# Changing a minibinder against guanylate kinase

The target is guanylate kinase from Dehalococcoides mccartyi.

Target sequence: MMTNWNFNKANKPLLLVVSGPSGVGKDAVLARMKERKLPLAYIVTTTTRTKREKETEGVDYNFIRPAEFQQLIGQNELLEWANVYGNFYGVPKAPIRQALAHGFDVIVKVDVQGAASIKKIVPNAVFIFLMPPDMDELTRRLEHRLTESPESLKRRLATAPLEIEKLPDFDYVVVNPEGEIDNAVSEIMSIISAEHCRINPRSIEL

Starting binder: QFNYYFLSDNGNLVELMYYVESFFGEAGGETAYEYLKDKSDEEKKEALLELFRENAPEEYEKVKKRFQ

A model of the two together, with the target as the first chain:
Amino acid sequence: MMTNWNFNKANKPLLLVVSGPSGVGKDAVLARMKERKLPLAYIVTTTTRTKREKETEGVDYNFIRPAEFQQLIGQNELLEWANVYGNFYGVPKAPIRQALAHGFDVIVKVDVQGAASIKKIVPNAVFIFLMPPDMDELTRRLEHRLTESPESLKRRLATAPLEIEKLPDFDYVVVNPEGEIDNAVSEIMSIISAEHCRINPRSIEL
Amino acid sequence: QFNYYFLSDNGNLVELMYYVESFFGEAGGETAYEYLKDKSDEEKKEALLELFRENAPEEYEKVKKRFQ
Repeated sequence: MMTNWNFNKANKPLLLVVSGPSGVGKDAVLARMKERKLPLAYIVTTTTRTKREKETEGVDYNFIRPAEFQQLIGQNELLEWANVYGNFYGVPKAPIRQALAHGFDVIVKVDVQGAASIKKIVPNAVFIFLMPPDMDELTRRLEHRLTESPESLKRRLATAPLEIEKLPDFDYVVVNPEGEIDNAVSEIMSIISAEHCRINPRSIEL
Repeated sequence: QFNYYFLSDNGNLVELMYYVESFFGEAGGETAYEYLKDKSDEEKKEALLELFRENAPEEYEKVKKRFQ
């Protein structure tokens, strides 16, 4: 029998990757987690896009020069990245390594492309897909965001099946009904707790 | 929150822009809107498909087929 048990010691911090369709409330869920002061490290995306007046350095993005971004690519220091017509976006590895080394579970919010990219190089991350409860709820959330014709809304909804095709690549789904954001946060925290209870814990290598 | 209906009267292009927003996120969609707003419909389609060829090549053929 082992005499040095320590079940309260979190020896293997997690990398949590949260994705989901546009309009599902990813930003709102993370904002609520921050308001509740949950003990997580939230990773800020790096971009070469020019900072806007309303944006805050180190909060909305890490704003860097294109040459610096290319250096990160060449050094393999990005977990995922995309080039959108010369504006680069990516998730930096260094802040993740630092947070994991300090014993914090790390959460990254990414689009579907970002989640797919991370899956290829960090398959032992915990992939969480946020979902509305049904198509009618997704429609209502998109209607709130749109000020144009029903035809435009119909076209936006036609792409939802392509996003849902990615669901099998995820470990968990969290349903986020309108007005129940604290339930979605609680489900994410339940996932984190269960993952820390694994006999064979996930091992994160960056 | 971009209204991509103003980019084109071509329904397939508008749908593709909404898919770009979903796949690359709102920041990606916003960047794409600003890049494309002054281009022809053929240039828009080619540029949108190129996003997938460059950033997600495994999705390119599916997207090209879906939005023909």

All structures and shifts in binding described here come from computation, not from measurement.

## Glu15Tyr + Asn55His

What do aromatic rings do at these sites in binder helices 1 and 3? The design is predicted to bind far worse than the start. Originally, Glu15 rests against target Arg155, while Asn55 touches target Ala82 and hydrogen-bonds to the backbone of target Asn83. The altered binder cannot be placed reliably, and neither change can be singled out.

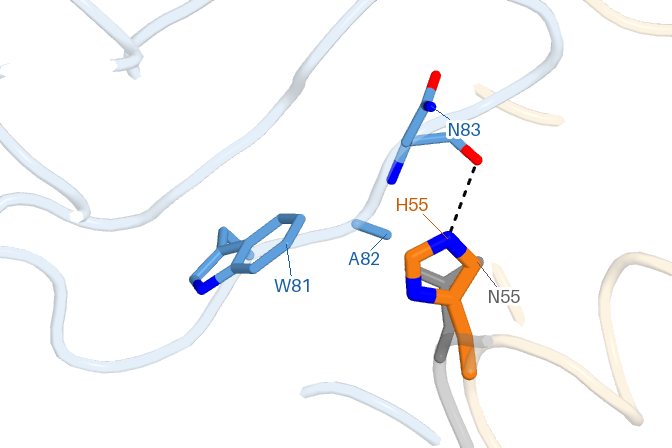
Asn55His near target Trp81, Ala82 and Asn83, with the old side chain gray, the new one orange and target residues blue. The close-ups each come from a single predicted structure, whose polar contacts are dashed; the description keeps to bonds found in a majority of the models.

## Glu21Gln + Phe23His + Glu59Phe

What follows from replacing two acids and a phenylalanine in helices 1 and 4? Predicted affinity is lower. Glu21's salt bridges to target Arg145 and Arg156 vanish, and position 59 trades its bridge to target Lys166 for contact with target Leu162. His23 only grazes the target, whereas Phe23 lies against target Val112 and Gln113. Any of these losses could contribute.

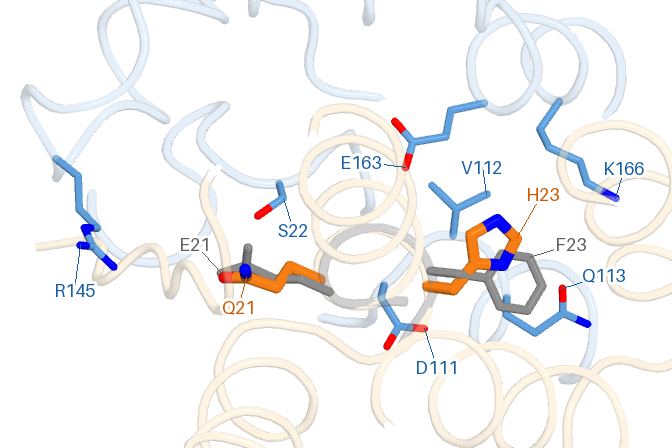
Phe23His and Glu21Gln, with target Ser22, Val112, Gln113 and Arg145.

## Ala27Ser

How does adding a hydroxyl in helix 2 play out? It comes out behind in the prediction. Ser27 keeps alanine's contact with target Tyr89 and adds a hydrogen bond to target Tyr61. However, the binder shifts, losing contacts with target Ser152, Arg155 and Arg156, which may outweigh the local gain.

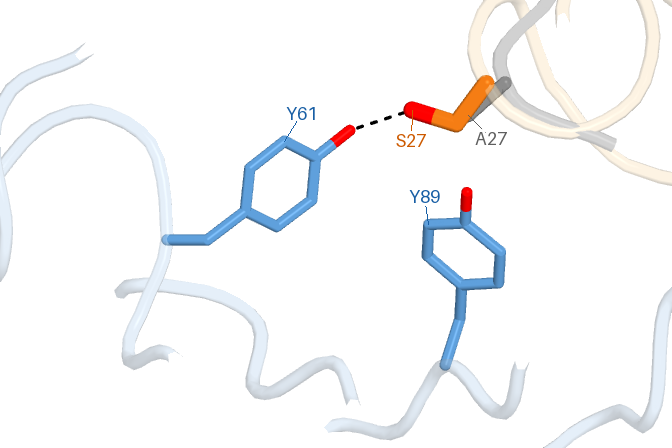
Ala27Ser beside target Tyr61 and Tyr89.

## Asn3Leu + Tyr35Phe + Asn55Tyr

What if three contact residues become more hydrophobic? The combination is computed to be strongly unfavorable. In the starting binder, loop residue Asn3 meets target Glu148, Tyr35 meets target Tyr85, and Asn55 hydrogen-bonds to the target backbone. No dependable pose emerges to show what their replacements do.

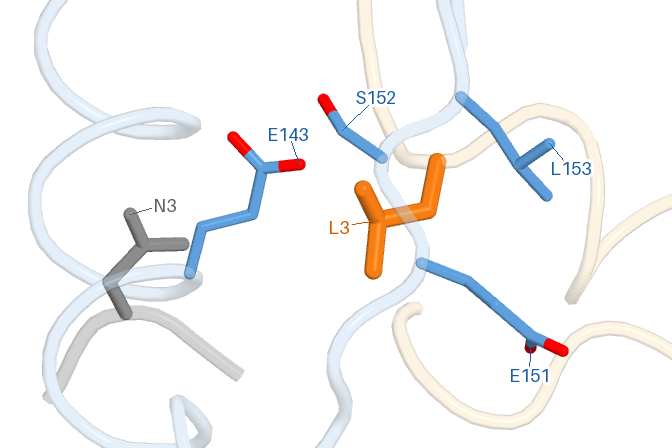
Asn3Leu, with the old binder overlaid on the new pose, near target Glu143, Glu151, Ser152 and Leu153.

## Tyr35Met

How does a flexible chain compare with a ring in helix 2? Predicted affinity is far lower. Tyr35 leans on target Tyr85, but Met35 finds no lasting contact and the binder sits differently. The pairing of rings may help set its orientation.

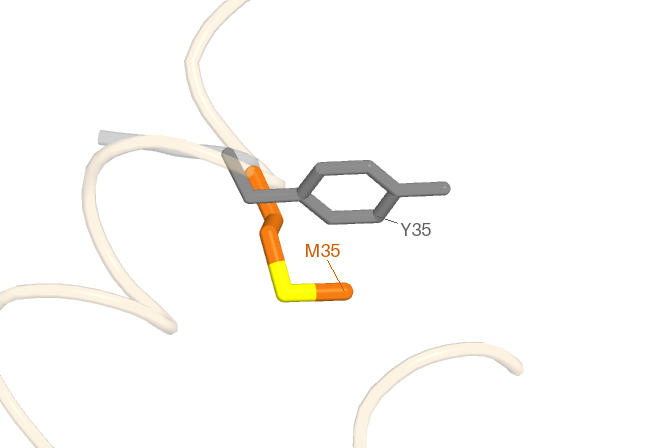
Tyr35Met, with the old binder overlaid on the new pose and no target residue close enough to draw.

## Val14Leu + Gly28Ala + Lys62Glu

What comes of added bulk in helices 1 and 2 and a charge reversal in helix 4? The design is predicted to bind worse, so the start remains the best design so far. As the binder shifts, position 14 moves from target Arg155 to target Glu148, and Ala28 settles against target Val84. Lys62's salt bridge to target Glu165 is lost, and an acid there may be repelled.

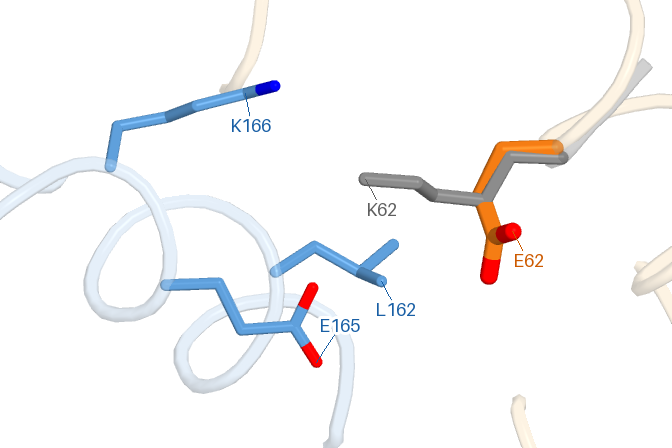
Lys62Glu near target Leu162, Glu165 and Lys166.

## Tyr18Phe + Gly29Ala + Thr31Asp

What if helix 1 loses a hydroxyl while helix 2 gains a methyl and an acid? This design comes out ahead in the prediction and becomes the best design so far, carrying all three changes forward.

Phe18 gives up tyrosine's hydrogen bond to target Ser152 but lies against target Leu146, Arg155 and Arg156. Asp31 keeps threonine's contacts and adds a salt bridge to target Arg52 and a hydrogen bond to target Asn87. Ala29 has no consistent target contact, though alanine generally steadies a helix better than glycine. Their separate contributions are unknown.

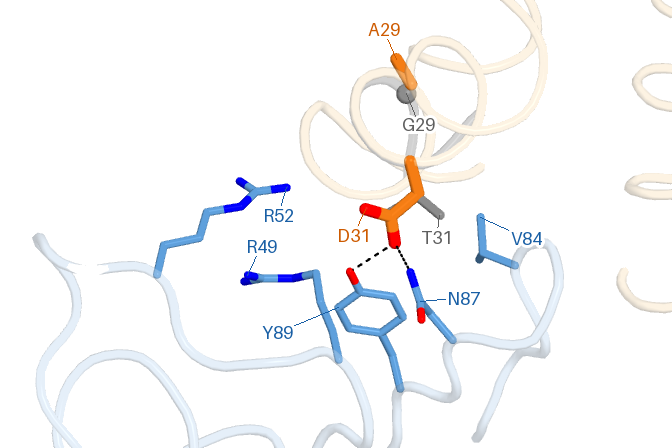
Thr31Asp and Gly29Ala, with target Arg49, Arg52, Val84, Asn87 and Tyr89.

## Phe24Arg

What does a positive charge do at the end of helix 1? It is computed to be highly unfavorable. Phe24 only brushes target Asp111, while Arg24 forms salt bridges with target Glu80 and Asp111. Yet the binder moves, breaking Phe23's backbone hydrogen bond to target Gln113 and helix 2 contacts with target Val84 and Tyr89. The bridges seem to come at the expense of the surrounding fit.

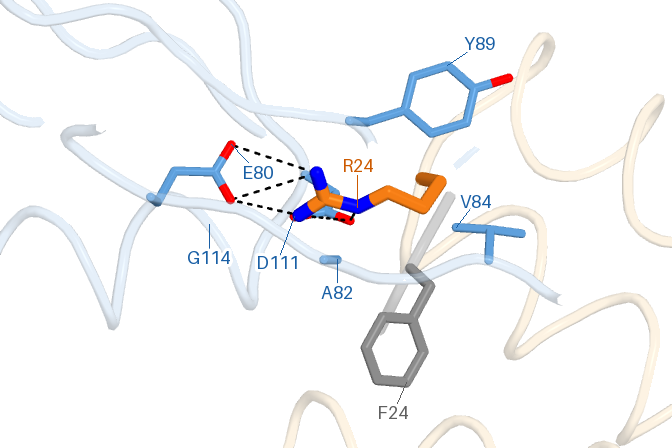
Phe24Arg among target Glu80, Ala82, Val84 and Asp111.

## Phe24Asn

How does a small, neutral polar residue fare at the same site? It too is predicted to bind far worse, and its placement is uncertain. Since both polar replacements fare poorly, Phe24's hydrophobic ring may support the local structure more than its light target contact suggests.

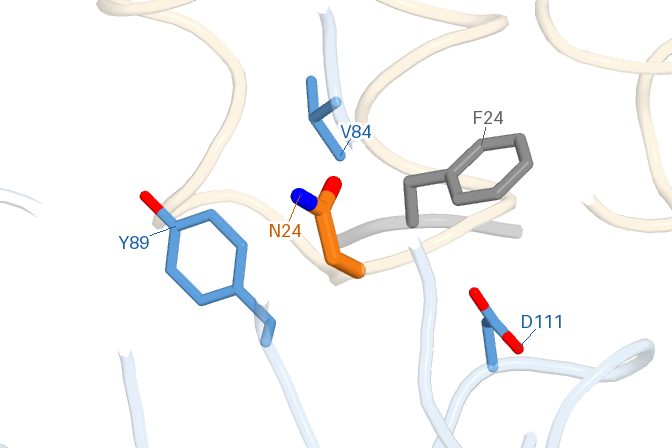
Phe24Asn, with the old binder overlaid on the new pose, near target Val84, Tyr89 and Asp111.

## Phe6Tyr + Phe18Tyr + Asp31Ser

What happens with hydroxyls at all three positions? Predicted affinity is lower. Loop position 6 loses contact with target Glu148, while Tyr18 regains its hydrogen bond to target Ser152. Ser31 still bonds to target Asn87 and Tyr89 but cannot form the salt bridge to target Arg52. Binder Glu21 also loses its bridge to target Arg145, so reduced charge pairing is one possible cause.

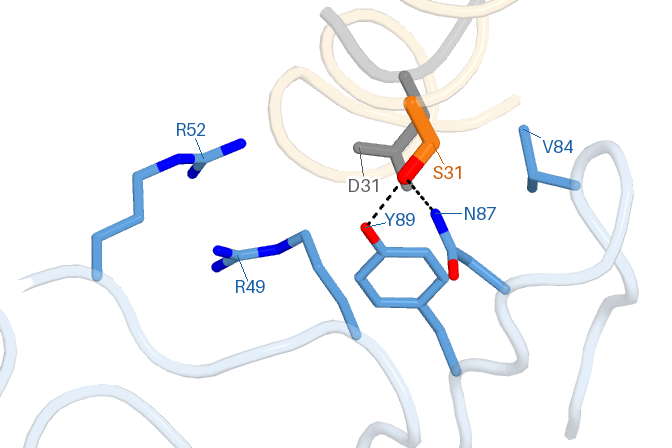
Asp31Ser with target Arg49, Arg52, Val84, Asn87 and Tyr89.

## Val14Asp

What does an acid in helix 1 do opposite a target arginine? The design comes out slightly behind in the prediction. Val14 rests on target Arg155, and Asp14 forms a salt bridge with it. That bridge may not quite repay the cost of drawing both charges out of water.

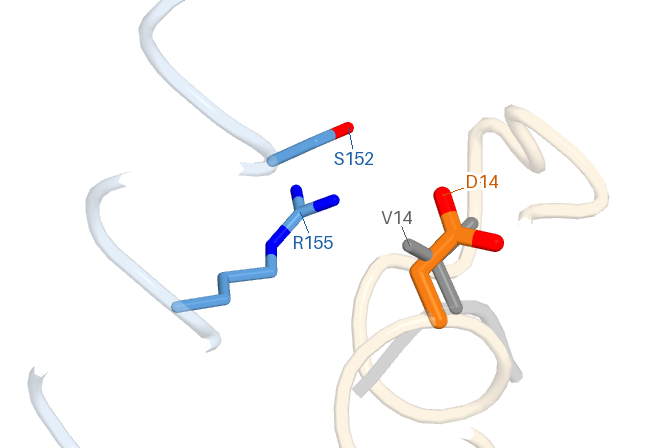
Val14Asp beside target Ser152 and Arg155.

## Asn12Glu + Ala27Ser

How does Ser27 fare in the current binder, alongside a new acid in helix 1? The pair is predicted to bind better, and both changes enter the best design so far. Position 12 has no persistent target contact before or after. Ser27 again touches target Tyr89 and hydrogen-bonds to target Tyr61, this time without the binder shifting. The contrast with Ala27Ser alone could reflect Glu12, the changes already adopted, or both.

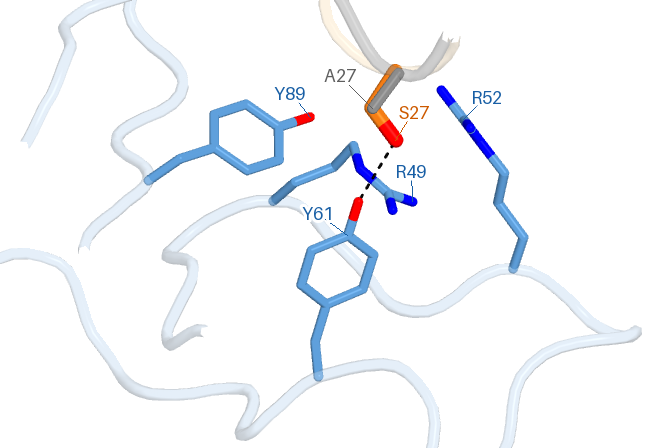
Ala27Ser with target Arg49, Arg52, Tyr61 and Tyr89.

## Phe23Lys + Phe24Tyr + Asn55Thr

What if the end of helix 1 becomes more polar and position 55 shorter? Predicted affinity is much lower, with no trustworthy pose. Beforehand, Phe23 touches target Val112 and Lys166, Phe24 touches target Gln113, and Asn55 bonds to the backbone of target Asn83. Disturbing any of these could be responsible.

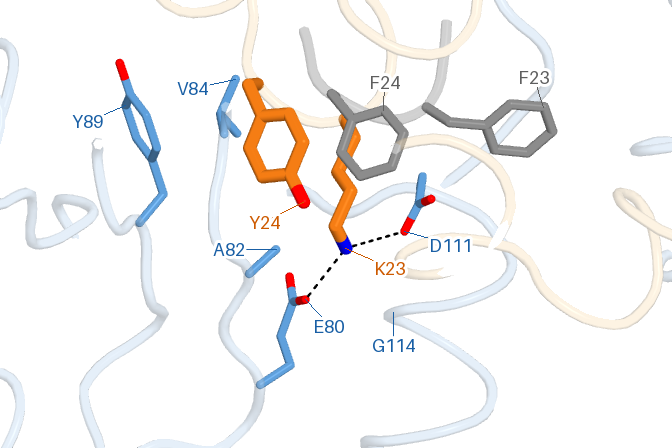
Phe23Lys and Phe24Tyr, with the old binder overlaid on the new pose, near target Glu80, Ala82, Val84 and Asp111.

## Asn10Asp + Val14Leu

What do a loop acid and a longer side chain in helix 1 bring? Predicted binding is about the same, and neither change is kept. Position 10 stays clear of the target. Leu14 retains valine's contact with target Arg155 and also reaches target Ser152, but binder Glu30 loses its salt bridge to target Arg52. Gains and losses may cancel.

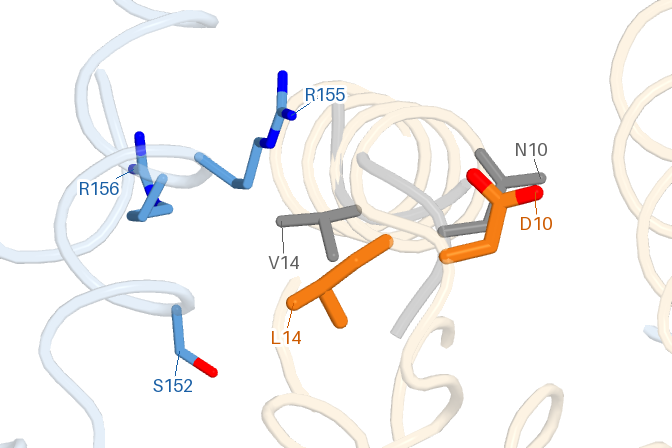
Val14Leu and Asn10Asp, with target Ser152, Arg155 and Arg156.

## Lys39Met

What is the effect of removing a positive charge from a binder loop? Predicted affinity is essentially unchanged, and Lys39 stays. Neither side chain holds a contact with the target, which probably explains the indifference.

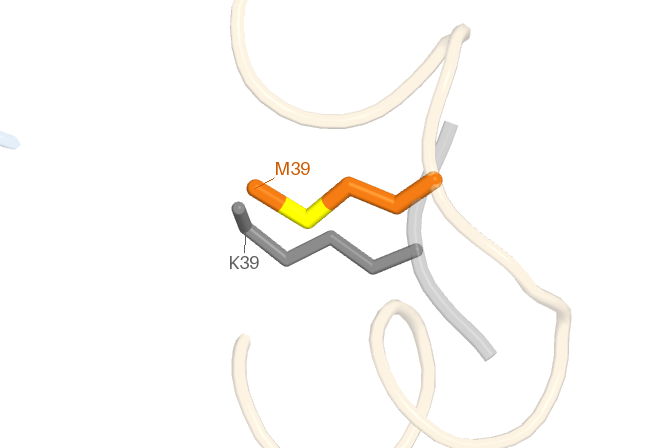
Lys39Met, with no target residue close enough to draw.

## Phe6Glu

How does an acid compare with a ring in the binder's first loop? The change is computed to be slightly favorable and is kept. Phe6 touches target Glu148, whereas Glu6 has no regular target partner. Elsewhere, binder Glu15 gains a salt bridge to target Arg155 and binder Phe18 regains contact with target Arg156, so the benefit may be indirect.

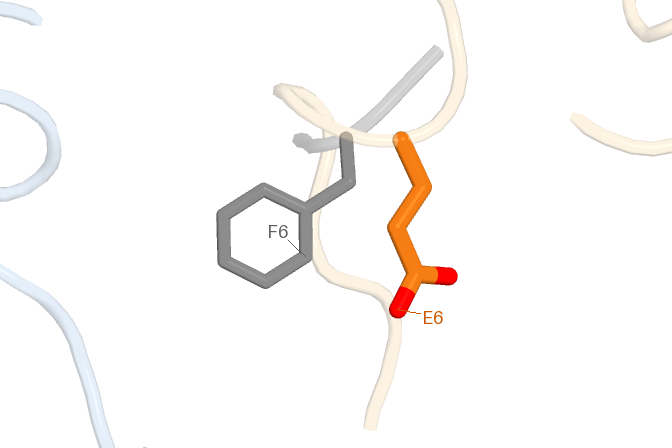
Phe6Glu, with the old binder overlaid on the new pose and no target residue close enough to draw.

## The best design overall

The best design carries Phe6Glu + Asn12Glu + Tyr18Phe + Ala27Ser + Gly29Ala + Thr31Asp. It is predicted to bind far better than the start, and its interface is modelled with confidence.

Final binder: QFNYYELSDNGELVELMFYVESFFGESGAEDAYEYLKDKSDEEKKEALLELFRENAPEEYEKVKKRFQ

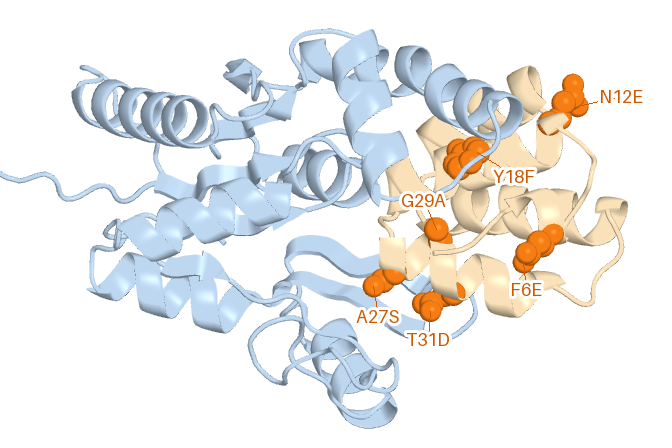
The whole final complex, with the target pale blue, the binder pale orange and side chains that differ from the start as orange spheres.

## What this target wants from a binder

In helix 1, the predictions favor aromatic side chains: Phe18 against target Arg155 and Arg156, and Phe23 and Phe24 around target Gln113. Valine or leucine suits position 14, and the acids Glu15 and Glu21 pair with those same target arginines.

In helix 2, they favor small hydrogen-bonding residues, at least alongside the other adopted changes: Ser27 toward target Arg49 and Tyr61, and Asp31 toward target Asn87 and Tyr89. Tyr35 supplies a ring against target Tyr85. The favored design also keeps Asn55 at the backbone of target Asn83, Glu59 opposite target Lys166, and Lys62 opposite target Glu165, although none of these three is changed alone.

The predictions argue against arginine or asparagine at binder position 24, methionine at 35, and the combinations that replace Asn55 or remove the charges at 21, 59 or 62. They also discourage gaining a salt bridge or hydrogen bond at the price of moving the binder off its other contacts.